Editing an antibody against a Mesorhizobium DUF5131 family protein

Our target is a DUF5131 family protein from Mesorhizobium: MTQNQEVTWSCDILLEPFSWKDPKTVRVQPDLFEPEIRNALRDRVFAAMALCPEHRFWLRTAYPQLYSQYIEQIAHDRLEWLAWRVSASKILEELGRREEAAGEGPAWPLPNVDVE

We start from this antibody Fv, with its heavy chain (HC) and light chain (LC) each numbered sequentially: VH: QVQLVQSGSELKKPGASVKVSCKASGYTFTKYLMHWVRQAPGQGLEWMGWIDADTGKPTYADDFKGRFVFSLDTSVSTAYLQISSLKAEDTAVYYCARDTNLNPESEYWGQGTLVTVSS VL: DIVMTQSPLSLPVTPGEPASISCKSSQSLRYGDRDFDFLAWYLQKPGQSPQLLIYWGTRRVSGVPDRFSGSGSGTDFTLKISRVEAEDVGVYYCKQMGDPIAFGQGTKLEIK

All the structures and binding effects we discuss are computed predictions, and none has been measured.

Our first mutant is HC N103Y, in CDR-H3, where the asparagine rests against target G103 and E104. Computed binding goes down. The tyrosine reaches target A101 and hydrogen bonds to E93 and R98, but HC Y32 and LC Y31 lose their hydrogen bonds to the target. Making room for the ring may disturb the fit elsewhere, and the starting antibody remains our parent sequence.

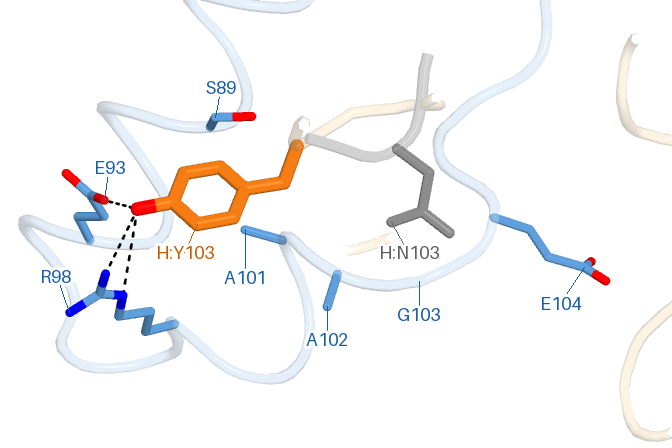
HC N103Y near target E93, R98 and E104, with the old side chain gray, the new one orange and target residues blue. In every panel, a dashed line is a polar contact in that particular model; a bond that most other predictions lack is treated as absent in the text.

Now take HC L102F/S106R, in the same loop. The leucine lies against target W81, while the serine has no consistent partner. Computed binding is about the same, so we keep the parent sequence. The phenylalanine settles among target residues including R85, S89 and G105, and the arginine hydrogen bonds to the backbone of target A102. Losses may offset these gains, since HC N103 lets go of target G103 and E104.

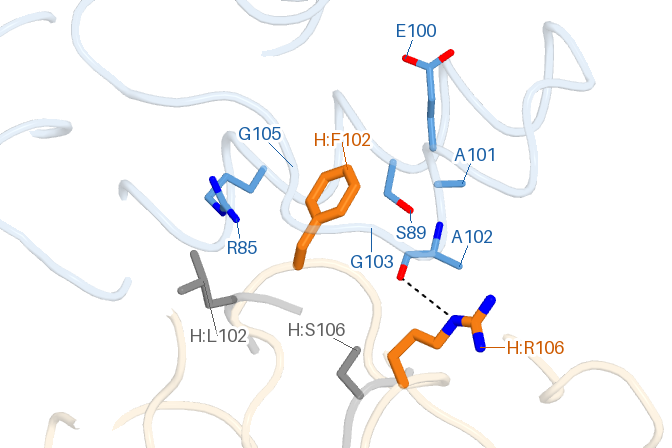
HC L102F/S106R with target R85, S89, A102 and G105.

Next we pair HC N103Q with LC F36Y. The asparagine touches target G103 and E104, and the phenylalanine, in CDR-L1, covers target A83 and V86. The pair is predicted to impair binding. Glutamine only grazes target A102, while tyrosine hydrogen bonds to the backbone of target A83 but leaves V86. Either the longer amide or a hydroxyl on a nonpolar patch could be responsible.

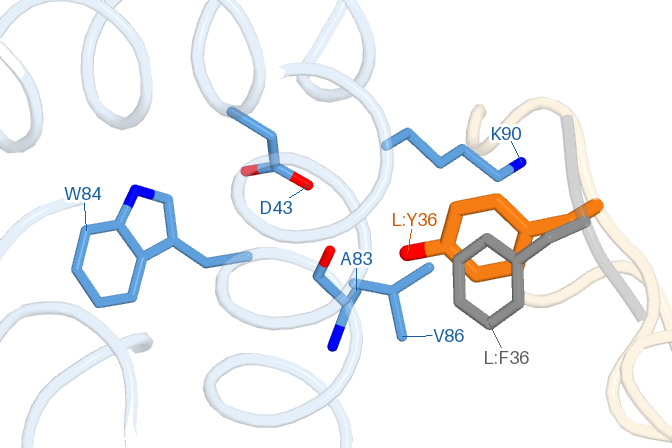
LC F36Y with target A83, V86 and K90.

What about HC N101Y? This CDR-H3 asparagine sits against target L82. Computed binding is essentially unchanged, and we leave the edit behind. The tyrosine spreads across target R78, W81 and L82, so there seems to be room for a ring, but little reward for covering more surface.

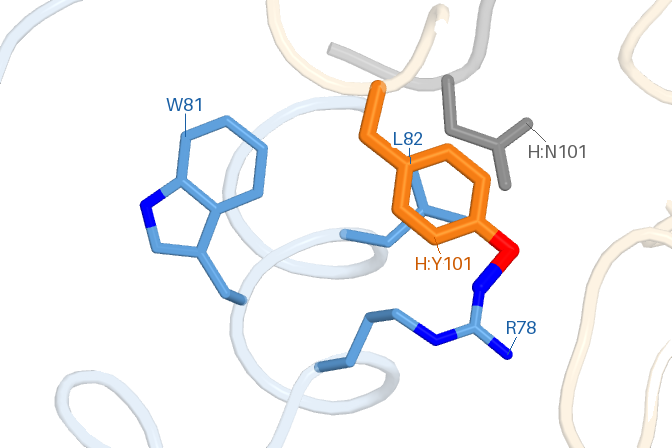
HC N101Y with target R78, W81 and L82.

In CDR-H1, HC L33G removes a leucine that just brushes target R78. Here computed binding goes down, and the mutant has no reliable modelled pose. So faint a contact hardly explains the result. Perhaps the leucine supports neighbouring loops, or glycine makes the backbone too flexible.

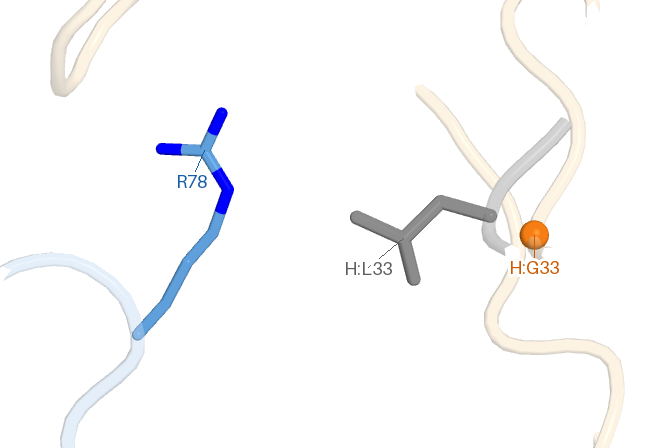
HC L33G, overlaid on the pose of the parent sequence, with target R78.

We turn to CDR-L1 for LC D33T/F38S. The aspartate forms a salt bridge with target R38 and a hydrogen bond to the backbone of N39, and the phenylalanine leans on target L79 and L82. Computed binding goes down sharply. The mutant cannot be placed with confidence, so we have no new contacts to inspect. Removing both a charge pair and a hydrophobic contact probably costs too much, though we cannot divide the blame.

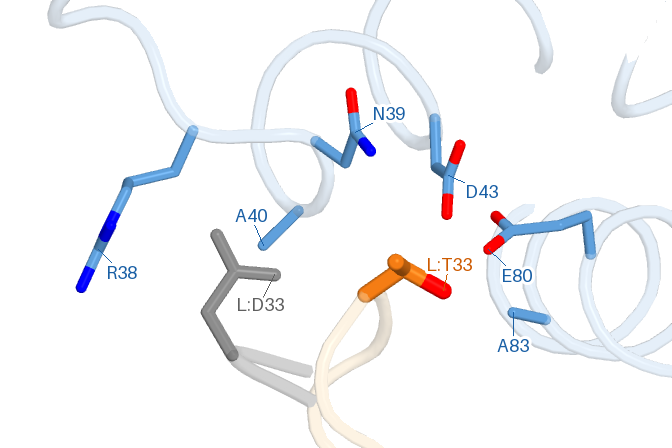
LC D33T, overlaid on the pose of the parent sequence, with target R38, N39 and A40.

Consider HC W50E with LC M97Y. Both positions meet target R78, the CDR-H2 tryptophan by lying against it and the CDR-L3 methionine through a backbone hydrogen bond. This mutant is predicted to impair binding. The tyrosine preserves the backbone bond, but the glutamate finds no lasting partner, and the CDR-H3 contacts rearrange. Losing the aromatic surface beside R78 is a plausible cause; an acid placed near an arginine does not necessarily pair with it.

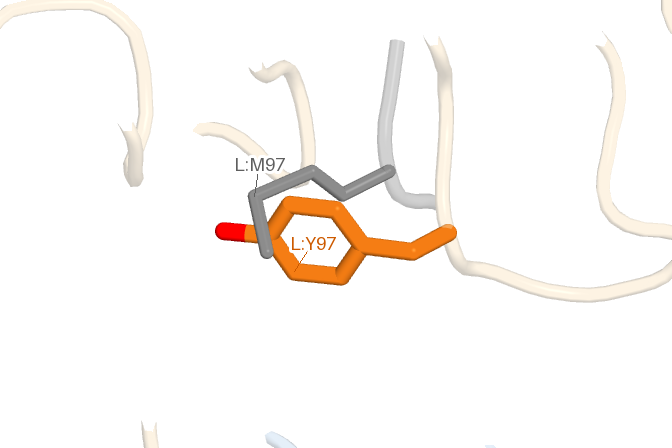
A close view of LC M97Y.

Back in CDR-H3, HC L102K replaces the leucine that rests on target W81. Computed binding goes up, and this mutant becomes the parent sequence. The lysine only skims target W81, R85 and the loop from G103 to G105. Elsewhere, LC D33 gains a hydrogen bond to the backbone of target A40 and loses its salt bridge to R38. These contacts don't explain the gain well, although a flexible, positive side chain may suit the surroundings of target E104.

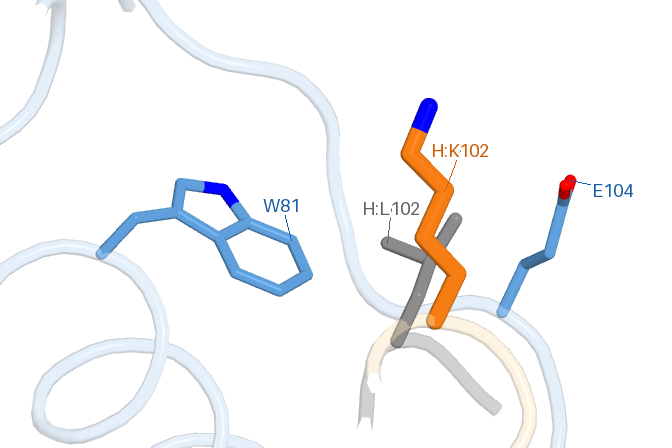
HC L102K with target W81 and E104.

On that background comes LC R34L/R59Q. LC R34, in CDR-L1, forms salt bridges with target D43 and E80 and touches A83. LC R59, in CDR-L2, pairs with target E93 and hydrogen bonds to S89. The edits are predicted to impair binding severely. No trustworthy pose emerges, but the likely lesson is that neutral side chains cannot replace one or both arginines opposite the target's acids.

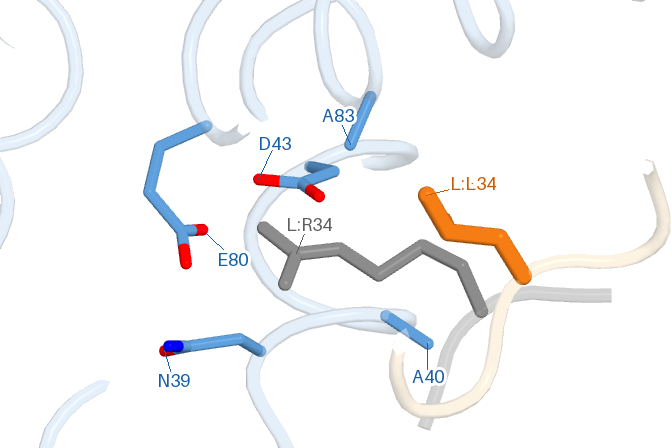
LC R34L with target D43, E80 and A83.

Now we combine HC N101E with LC G98F. The asparagine touches target L82, and the glycine, in CDR-L3, hydrogen bonds to target R78 through its backbone. The combination is predicted to improve binding, and both edits join HC L102K in the parent sequence. The glutamate keeps the L82 contact and adds a salt bridge to R78, while the phenylalanine retains the backbone bond and reaches target L79. The charge pair, the hydrophobic contact or both could account for the gain.

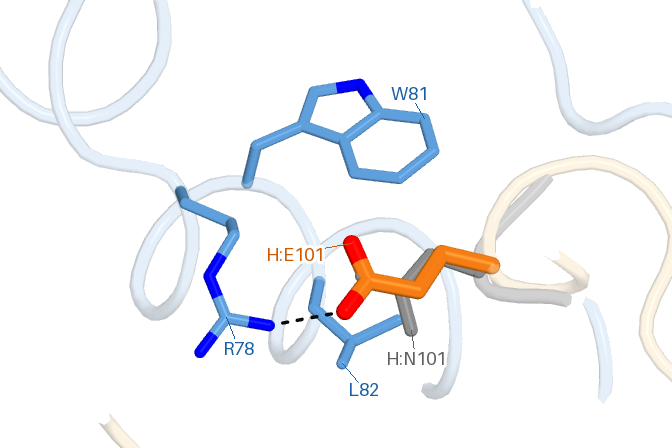
HC N101E with target R78, W81 and L82.

One position along CDR-L3, LC D99T changes an aspartate that is only lightly in contact with target R78. Computed binding goes down. The threonine does hydrogen bond to R78, but LC D35 and LC F36 no longer press against target K90. A negative charge near the arginine may be worth more than a neutral hydrogen bond.

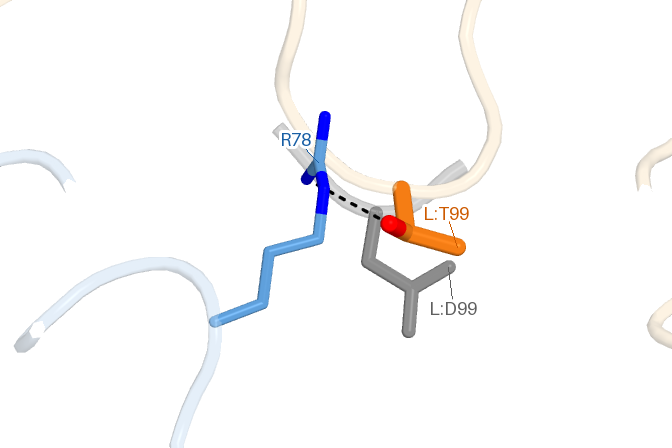
LC D99T with target R78.

In LC D35Y/F98D, we replace the CDR-L1 aspartate that pairs with target K90 and the phenylalanine that meets target R78 and L79. The mutant is predicted to impair binding. The tyrosine contacts target R44 and K90 but cannot form a salt bridge. The new aspartate keeps the backbone bond to R78 and gives up L79. Each edit seems to remove well-matched chemistry, and either could explain the decline.

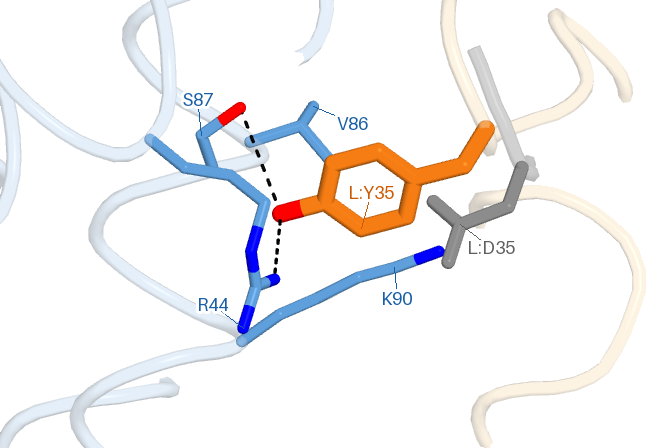
LC D35Y with target R44 and K90.

Let's look at HC K102L/E105V, in CDR-H3. In the current parent sequence, the lysine's backbone hydrogen bonds to target R85 and G105, while the glutamate pairs with target R98 and touches A102. Computed binding goes down a long way. The restored leucine scarcely reaches target L82, valine makes no stable contact, and HC N103 loses its hold on target E104. Leucine already fared worse than lysine here, and the missing salt bridge probably adds to the cost.

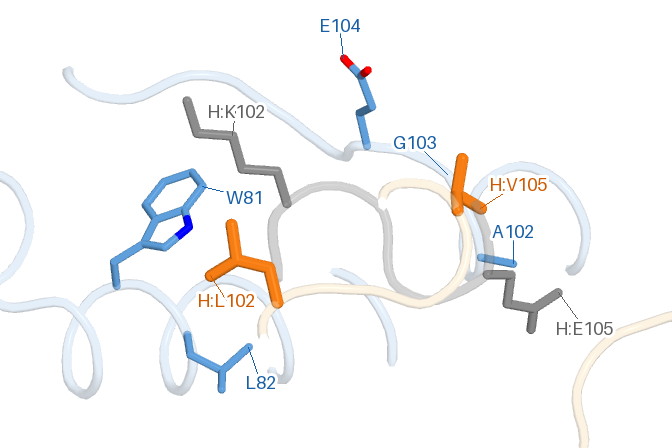
HC K102L/E105V, with the earlier binder overlaid on the new pose, near target L82, A102 and E104.

Another mutant joins HC K102F to LC F98Y. The lysine has those backbone bonds to target R85 and G105, and LC F98 contacts target R78 and L79. Together the edits are predicted to impair binding. The tyrosine keeps its predecessor's contacts. HC F102 lies across a broad patch including target R85, S89 and P106, but the lysine's backbone bonds disappear, as does the grip of HC N103 on target E104. That points toward the HC edit without isolating it.

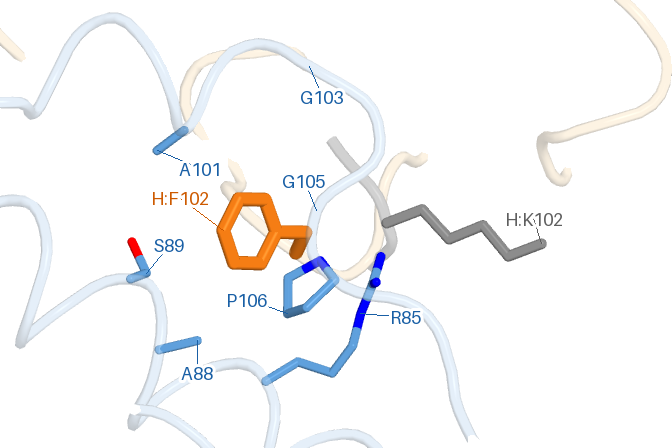
HC K102F with target R85, S89, G105 and P106.

Now take HC E101V with LC R59K. The glutamate pairs with target R78 and touches L82; the arginine engages target S89 and E93, close to the like charge of target R98. Computed binding goes down steeply. Valine touches target R78 and W81 without a salt bridge, and lysine keeps the E93 bridge but loses the S89 hydrogen bond. Neighbouring CDR-H3 contacts also fall away. The lost charge at HC 101 is a likely cause, though the LC edit may contribute.

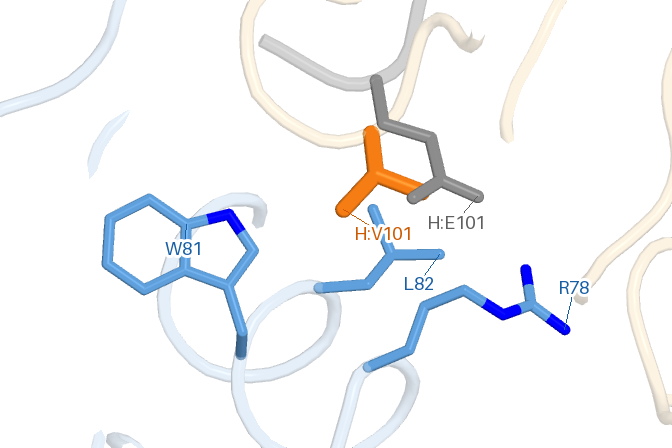
HC E101V with target R78, W81 and L82.

Our best design therefore carries HC N101E/L102K and LC G98F: VH: QVQLVQSGSELKKPGASVKVSCKASGYTFTKYLMHWVRQAPGQGLEWMGWIDADTGKPTYADDFKGRFVFSLDTSVSTAYLQISSLKAEDTAVYYCARDTEKNPESEYWGQGTLVTVSS VL: DIVMTQSPLSLPVTPGEPASISCKSSQSLRYGDRDFDFLAWYLQKPGQSPQLLIYWGTRRVSGVPDRFSGSGSGTDFTLKISRVEAEDVGVYYCKQMFDPIAFGQGTKLEIK

It is predicted to bind far better than the starting antibody, with moderate confidence in the modelled interface.

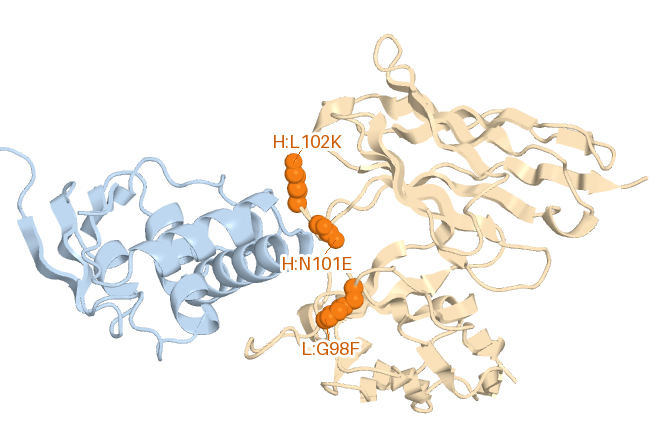
The whole final complex, with the target pale blue, the binder pale orange and the side chains of HC N101E/L102K and LC G98F as orange spheres.

So what does this target want? Around target R78, L79 and L82, the predictions favor negative charge alongside aromatic surface: glutamate at HC 101 and aspartate at LC 99, with HC W50, LC F38 and LC F98. In CDR-H3 they also favor lysine at HC 102 and asparagine at HC 103, next to the target loop from G103 to G105.

Across the rest of the interface, they favor keeping opposite charges paired: LC D33 with target R38, LC R34 with target D43 and E80, LC D35 with target K90, LC R59 with target E93, and HC E105 with target R98. These positions change only in double mutants, so their individual worth is uncertain.

The predictions argue against neutralizing those charges, cutting HC L33 down to glycine, or enlarging HC N103. They also give us no reason to put aromatic rings at HC 101 to 103, where new contacts appear without any rise in computed binding.